# Fitting a minibinder to an oomycete DUF4219 protein

The site poses a problem of mixed chemistry: aliphatic and aromatic side chains lie across helices and loops, interspersed with charged and polar groups. A binder has to cover the greasy surface without stripping water from polar atoms that it cannot pair with. The target is a DUF4219 domain-containing protein from Oomycota, and the binder is an 87-residue minibinder. All structures and binding effects here are computed, not measured.

Target sequence: MSFNASNYTSWKMRVQSRLEAKGLWRIVTLRERPPHRAPRHIEDEFWQRESQAKAFLLETLDIVISVGMKQYAYEILEYLAQTYESKNWRNLIALREQFISLKYVDGEEMTPHLNRLKLLADKLGRQNRHIDDQEQVCQLLTSLPASWNQF

Starting binder: SPPPSSPKSRFLRNPSLIRFAEAFAELFRDADDDDDDDDERLKRRLERAAREYGVPPRDAELFLAIFRAFDPDSAVDVLRRYLGRPQ

Computed backbone of the complex, before any changes:
Amino acid sequence: MSFNASNYTSWKMRVQSRLEAKGLWRIVTLRERPPHRAPRHIEDEFWQRESQAKAFLLETLDIVISVGMKQYAYEILEYLAQTYESKNWRNLIALREQFISLKYVDGEEMTPHLNRLKLLADKLGRQNRHIDDQEQVCQLLTSLPASWNQF
Amino acid sequence: SPPPSSPKSRFLRNPSLIRFAEAFAELFRDADDDDDDDDERLKRRLERAAREYGVPPRDAELFLAIFRAFDPDSAVDVLRRYLGRPQ
């Protein structure tokens, strides 16, 4: 799946997993830095791996021209984080608030209310914020108004 | 709402509701493994169990909706904790 603004979190997790498998994630996150005073073959190996990381990132990006102007792989990841992570974070906060604040209104059928709750949980799951069945049931019970406590 | 079955007393009647949830989860699990002819039997078992435990029909329908939508073991675990907490 290629990157777009709505899938940043899931894209990043897949990219991280694959680059970790290749030993390249350390380069993209600056955990491994360019060698300072190293033999030439060590320097060449590093820059070959850096180029591989950059090429992999560019292959997963669709049409993001500005990232193609970046020199190094870590700059691409940093740009994407600065551009999309904060917007994605605000969206996740809003979804979480909608989920937590969902209220059942007396007189409506329970099935539509439950469907709204599951839709919000599914949307959060697509953003890699999975809500398990236990938490969903807990929120359903919390969403009930005081009129549901007559027994 | 003169009875002490107001919001606070719902949790104070927890042993009866917890036992209903546990009993219904077992009935639902058995029926869920059998094919489509279980819907009417499940509803009748639900109504019978609700009468035995003194559970109003509205609350029984809530439990049915929960057990249809979520894993029964997960749902029972939450119901035990939610209904068993002192308030």

Each mutant is built on and compared with the template, the best design so far. Residues numbered above 100 belong to the target, and all others named here belong to the binder.

## 1. F70M

F70, in the loop between binder helices 3 and 4, nestles among target L114, K118, D133, Q136 and V137. Benchmarked against the template, F70M ranks far lower for predicted binding. No reliable bound structure emerges, but a flexible methionine is plausibly a poor replacement for a broad, rigid ring.

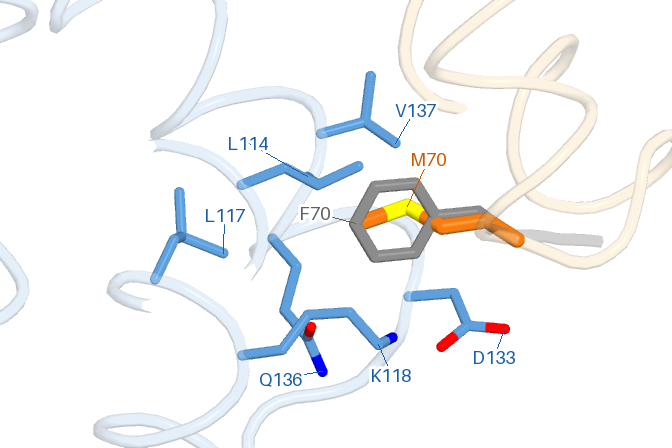
F70M, with the old side chain gray, the new one orange, and target L114, L117, K118, D133, Q136 and V137 blue. Only one of the repeated predictions is pictured each time, with dashes for its possible hydrogen bonds; the description keeps to bonds found in a majority of the models.

## 2. S5N, R10L, F70M

F70M now comes with substitutions at loop residue S5, which has no lasting target contact, and R10 in helix 1, which grazes target N149. The predicted effect on affinity is strongly detrimental. Again the binder cannot be placed with confidence. F70M alone could account for this, and its companions do not rescue it.

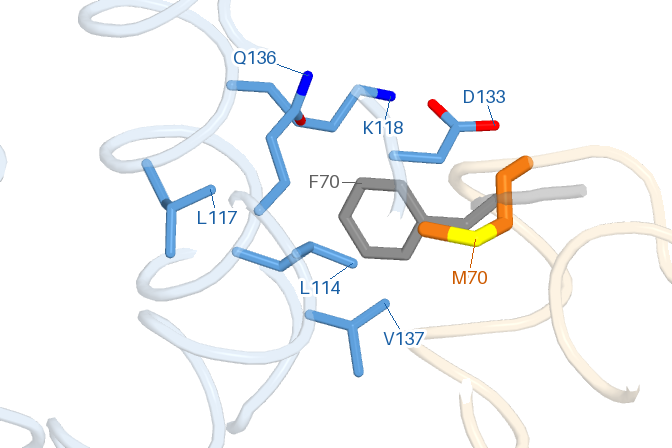
F70M among target L114, L117, K118, D133, Q136 and V137.

## 3. R58N, S74T, L79F

R58 in helix 3 hydrogen-bonds to the target S147 backbone and lies against W148. In helix 4, S74 brushes D133 and Q134, and L79 rests on L141. The mutant's modelled grip loosens sharply, leaving no trustworthy pose. Asparagine may be too short to replace arginine, or phenylalanine too bulky at 79, but the effects cannot be separated.

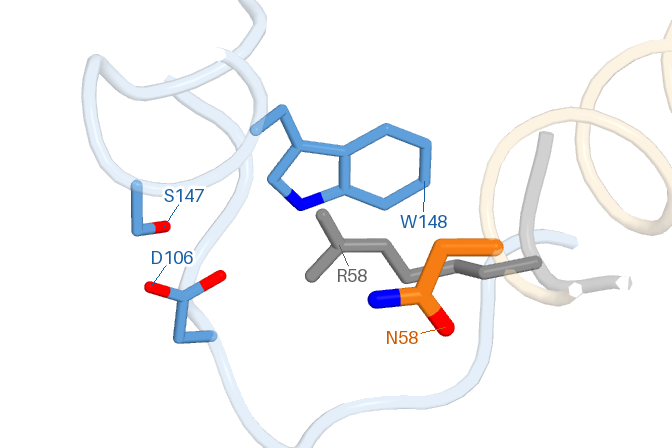
R58N beside target D106, S147 and W148.

## 4. P7L, S9T, A75Q

Loop residues P7 and S9 have no stable target contacts, while A75 in helix 4 just reaches V137. With these substitutions, the binder is predicted to bind more loosely. The pose shifts: L7 meets L141 and R10 engages W148, but D59 leaves F151, V78 leaves C138, and the D71 backbone loses its hydrogen bond to D133. The new contacts apparently do not repay the lost ones.

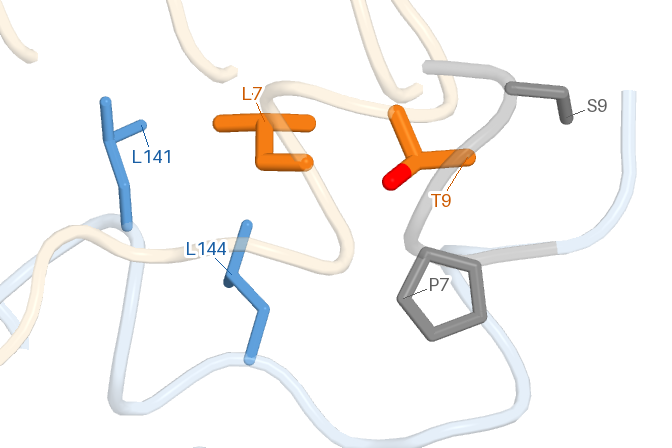
P7L and S9T near target L141 and L144, with the old binder laid onto the new pose.

## 5. D59Y

D59 in helix 3 sits against the ring of target F151. The D59Y mutant should, by prediction, bind more tightly than the template. Y59 contacts both W148 and F151 and hydrogen-bonds to the W148 backbone. Elsewhere, N14 meets F151 and E61 engages M110, while the A69 and D71 backbones lose hydrogen bonds to K118 and D133. A ring with a hydroxyl probably suits this aromatic patch better than a carboxylate does. This mutant becomes the template.

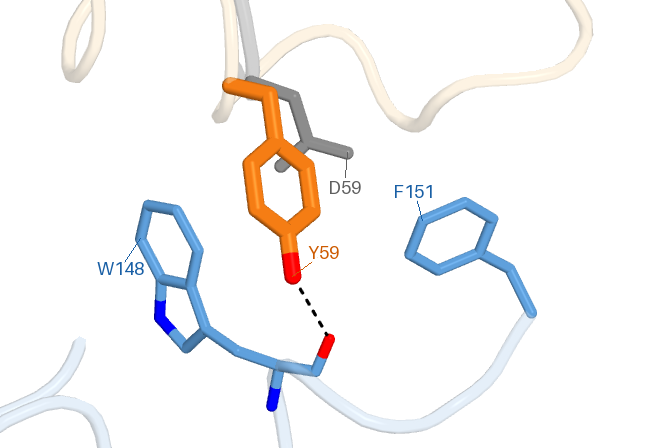
D59Y with target W148 and F151.

## 6. S9D, Y82H

S9 has no steady partner on the target. Y82 in helix 4 lies on C138 and L141 and hydrogen-bonds to T142. Against the template, the mutant ranks about equally for predicted binding. H82 keeps only L141 and D9 finds no partner, suggesting that the tyrosine's other contacts add little. Neither substitution is kept.

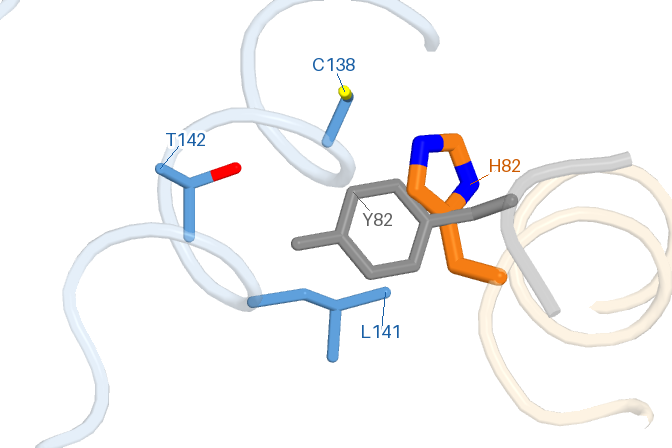
Y82H with target C138, L141 and T142.

## 7. A65L

A65 in helix 3 touches target M110. Essentially no effect on affinity is expected from A65L. Leucine also contacts M110, and the A69 and D71 backbone hydrogen bonds return, but E61 loses its hold on M110. These changes may cancel, and the template stays.

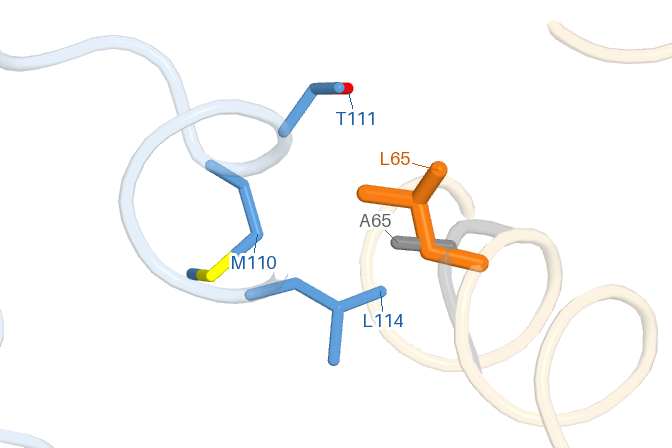
A65L beside target M110, T111 and L114.

## 8. Y59M, E61R, A75Y

Y59 contacts target W148 and F151, its helix 3 neighbor E61 contacts M110, and both hydrogen-bond to the target backbone. A75 has no steady contact in this template. The mutant's predicted grip loosens. M59 still touches both rings but lacks the hydrogen bond, R61 disengages, and Y75 only skims V137. F11 replaces L17 against F151. Losing the bonds to the backbone is a likely cost, though no single substitution can be blamed.

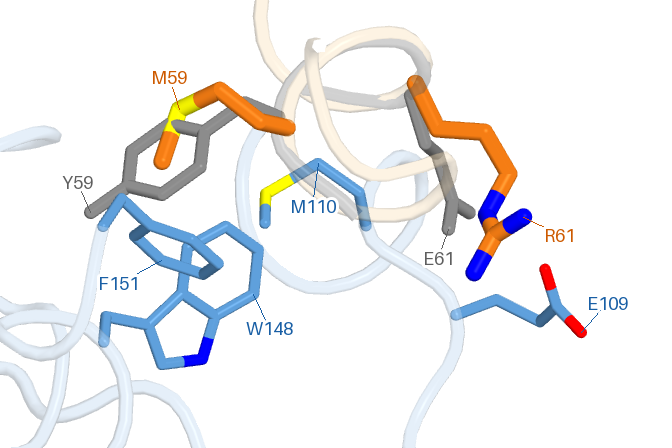
Y59M and E61R with target E109, M110, W148 and F151.

## 9. Y82H

Y82, which contacts target C138, L141 and T142, now changes alone. With Y82H in place, the binder is expected to bind much as before. Histidine retains only C138 this time, again implying that the hydrogen bond to T142 is dispensable. The template is unchanged.

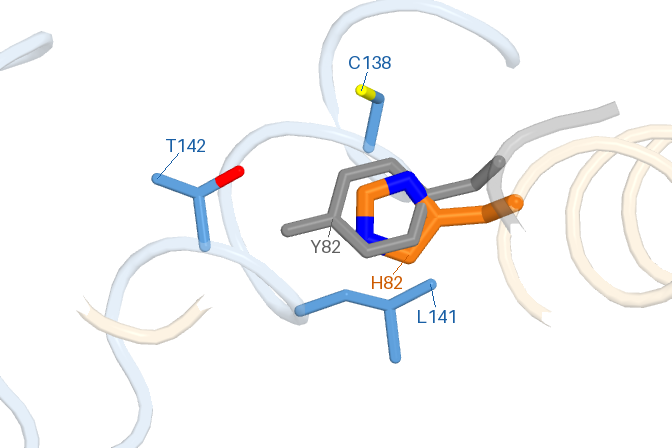
Y82H beside target C138, L141 and T142.

## 10. N14L

N14 in helix 1 leans on target F151. The N14L mutant is predicted to bind about as well as the template. Leucine makes no lasting contact, but R13 reaches F151 and R10 hydrogen-bonds to N149, perhaps in compensation. N14 is retained.

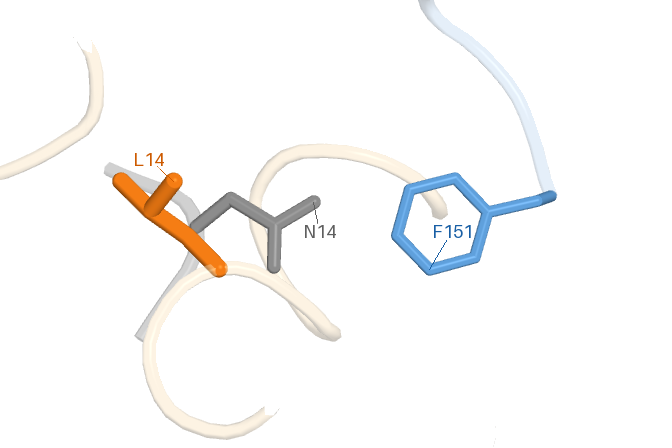
N14L near target F151.

## 11. R58V, F70G, D71N

R58 holds target S147 and W148, F70 sits among L114, D133, Q136 and V137, and its loop neighbor D71 grazes D133. Benchmarked against the template, the mutant ranks far lower for computed binding. There is no dependable pose to inspect. Glycine removes the ring and probably slackens the loop, while valine cannot make arginine's hydrogen bond, so either or both may be responsible.

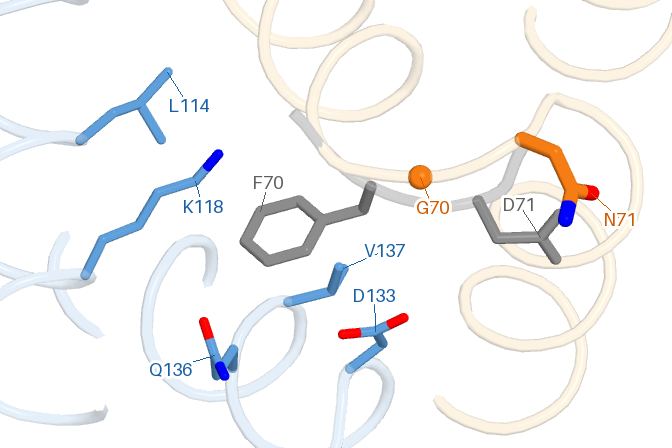
F70G and D71N with target L114, K118, D133, Q136 and V137.

## 12. P7A, L62N

P7 makes no steady contact, whereas L62 in helix 3 fits against target M110, L140 and W148. The predicted effect on affinity is detrimental. N62 hydrogen-bonds to Y104 but gives up L140, and the pose shifts. Binder residues 11 to 13 gain contacts with W148 and N149, while R58 loses S147 and W148 and Y59 loses its hydrogen bond. A polar amide in a greasy patch is the likelier cause, although it is not tested alone.

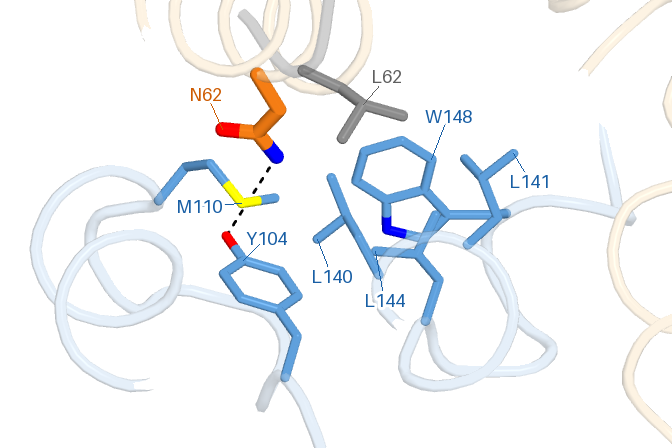
L62N among target Y104, M110, L140, L141, L144 and W148.

## 13. F11L

F11 in helix 1 rests on target L144. The modelled grip of F11L neither tightens nor loosens appreciably. Leucine contacts N149 instead, so a ring seems unnecessary here. The substitution is not carried forward.

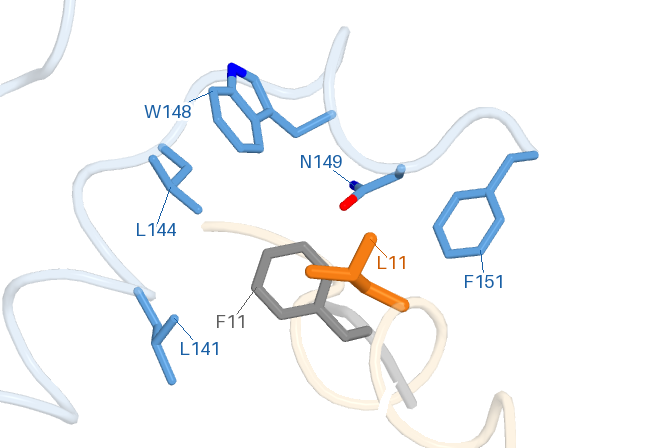
F11L with target L141, L144, W148, N149 and F151.

## 14. S9E, L17Y, F70W

S9 has no stable contact, L17 in helix 1 touches target F151, and F70 meets L114, D133, Q136 and V137. Once these substitutions are made, the binder is predicted to bind more loosely. E9 stays unengaged, Y17 keeps F151, and W70 keeps its neighbors while adding a hydrogen bond to D133. R10 bonds to N149, but L79 leaves L141. These contacts do not readily explain the decline, though the larger side chains may fit less comfortably.

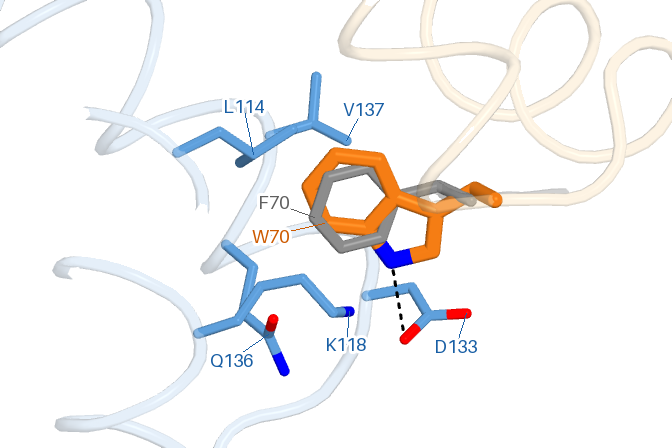
F70W among target L114, K118, D133, Q136 and V137.

## 15. F24V, A65L

F24 in helix 1 has no persistent target contact, and A65 touches M110. The mutant is expected to bind more tightly than the template, and it takes over that role. L65 stays on M110 and V24 remains off the interface. F11 gains N149, the D71 backbone bonds to D133, and Y82 bonds to the T142 backbone, while E61 loses its bond to M110. Since A65L alone is neutral, the gain appears to need F24V, by itself or with L65, perhaps through repacking within the binder.

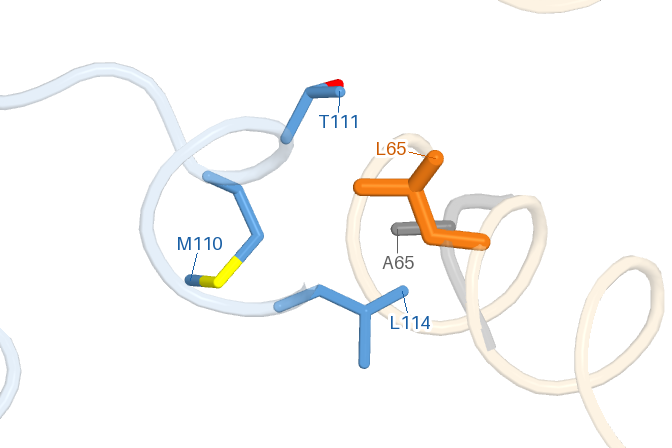
A65L with target M110, T111 and L114.

## 16. S74A, L79I, Y82H

In helix 4, S74 brushes target Q134, L79 lies on L141, and Y82 contacts C138 and L141 and hydrogen-bonds to T142 and the nearby backbone. Against the template, the mutant ranks higher for predicted binding, and all three substitutions are kept. A74 skims D133 and Q134, I79 only just reaches L141, and H82 rests on L141 and T142 without hydrogen bonds. A75 settles onto V137, while F11 and N14 lose contacts around W148, N149 and F151. Helix 4 may seat better with these side chains. Y82H is neutral on an earlier template, which points to the other substitutions or the combination.

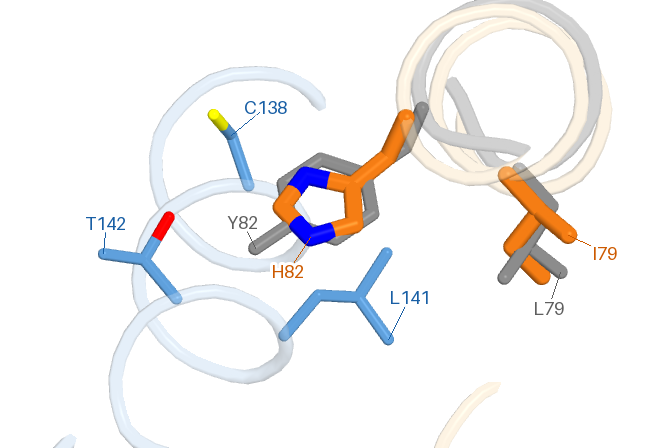
Y82H and L79I with target C138, L141 and T142.

## 17. L17F, A75V

L17 touches target F151, and A75 now lies against V137. The computed effect on affinity is detrimental. Both larger residues keep their partners, and F11 and N14 regain N149 and F151, but H82 loses L141 and T142. Added bulk at either position may lever the end of helix 4 away.

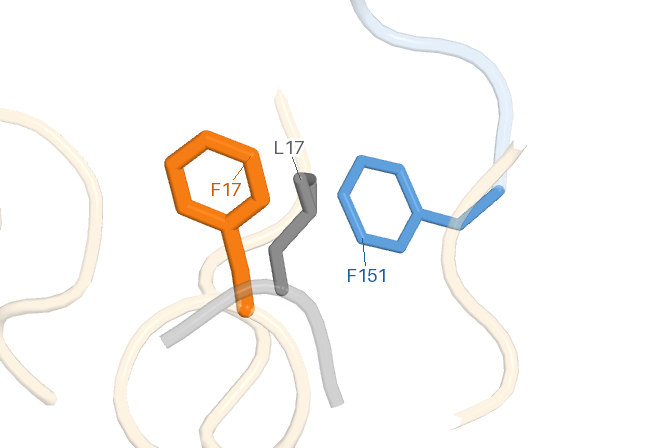
L17F beside target F151.

## The resulting design

The best design is mutant 16, which carries F24V, D59Y, A65L, S74A, L79I and Y82H. Its predicted binding is far better than that of the starting binder, and its interface is modelled with confidence.

Final binder: SPPPSSPKSRFLRNPSLIRFAEAVAELFRDADDDDDDDDERLKRRLERAAREYGVPPRYAELFLLIFRAFDPDAAVDVIRRHLGRPQ

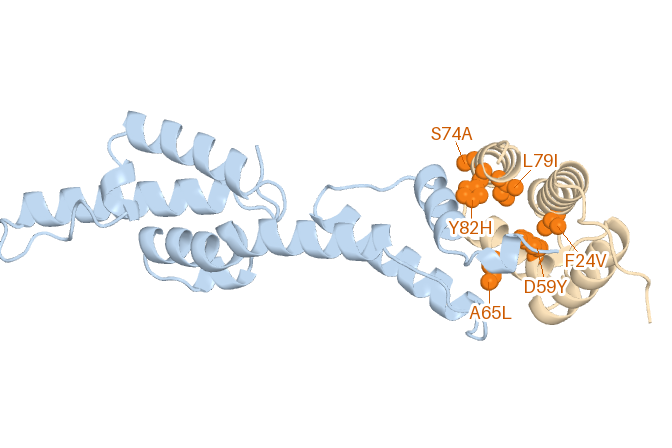
The whole final complex, with the target pale blue, the binder pale orange, and side chains that differ from the start as orange spheres.

## What this target wants from a binder

The predictions favor a hydrophobic face edged with hydrogen bonds to the target backbone. On binder helix 3, L62, L65 and I66 together cover target M110, V137, L140 and W148. R58 reaches the S147 backbone, and tyrosine at 59, the only substitution that helps when tested alone, offers W148 both a ring and a hydrogen bond. In the following loop, phenylalanine is the preferred residue at 70, against L114, D133, Q136 and V137. Helix 4 meets the stretch from Q134 to T142 through A75, V78 and H82, and does best with alanine at 74 and isoleucine at 79 alongside them. Positions 11 and 14 tolerate leucine, and position 24 seems to matter without touching the target.

The predictions argue most directly against methionine at 70. With less certainty, because these substitutions come in groups, they also disfavor glycine or tryptophan at 70, shorter residues at 58, a polar residue at 62, aromatics at 17, and residues larger than alanine at 75.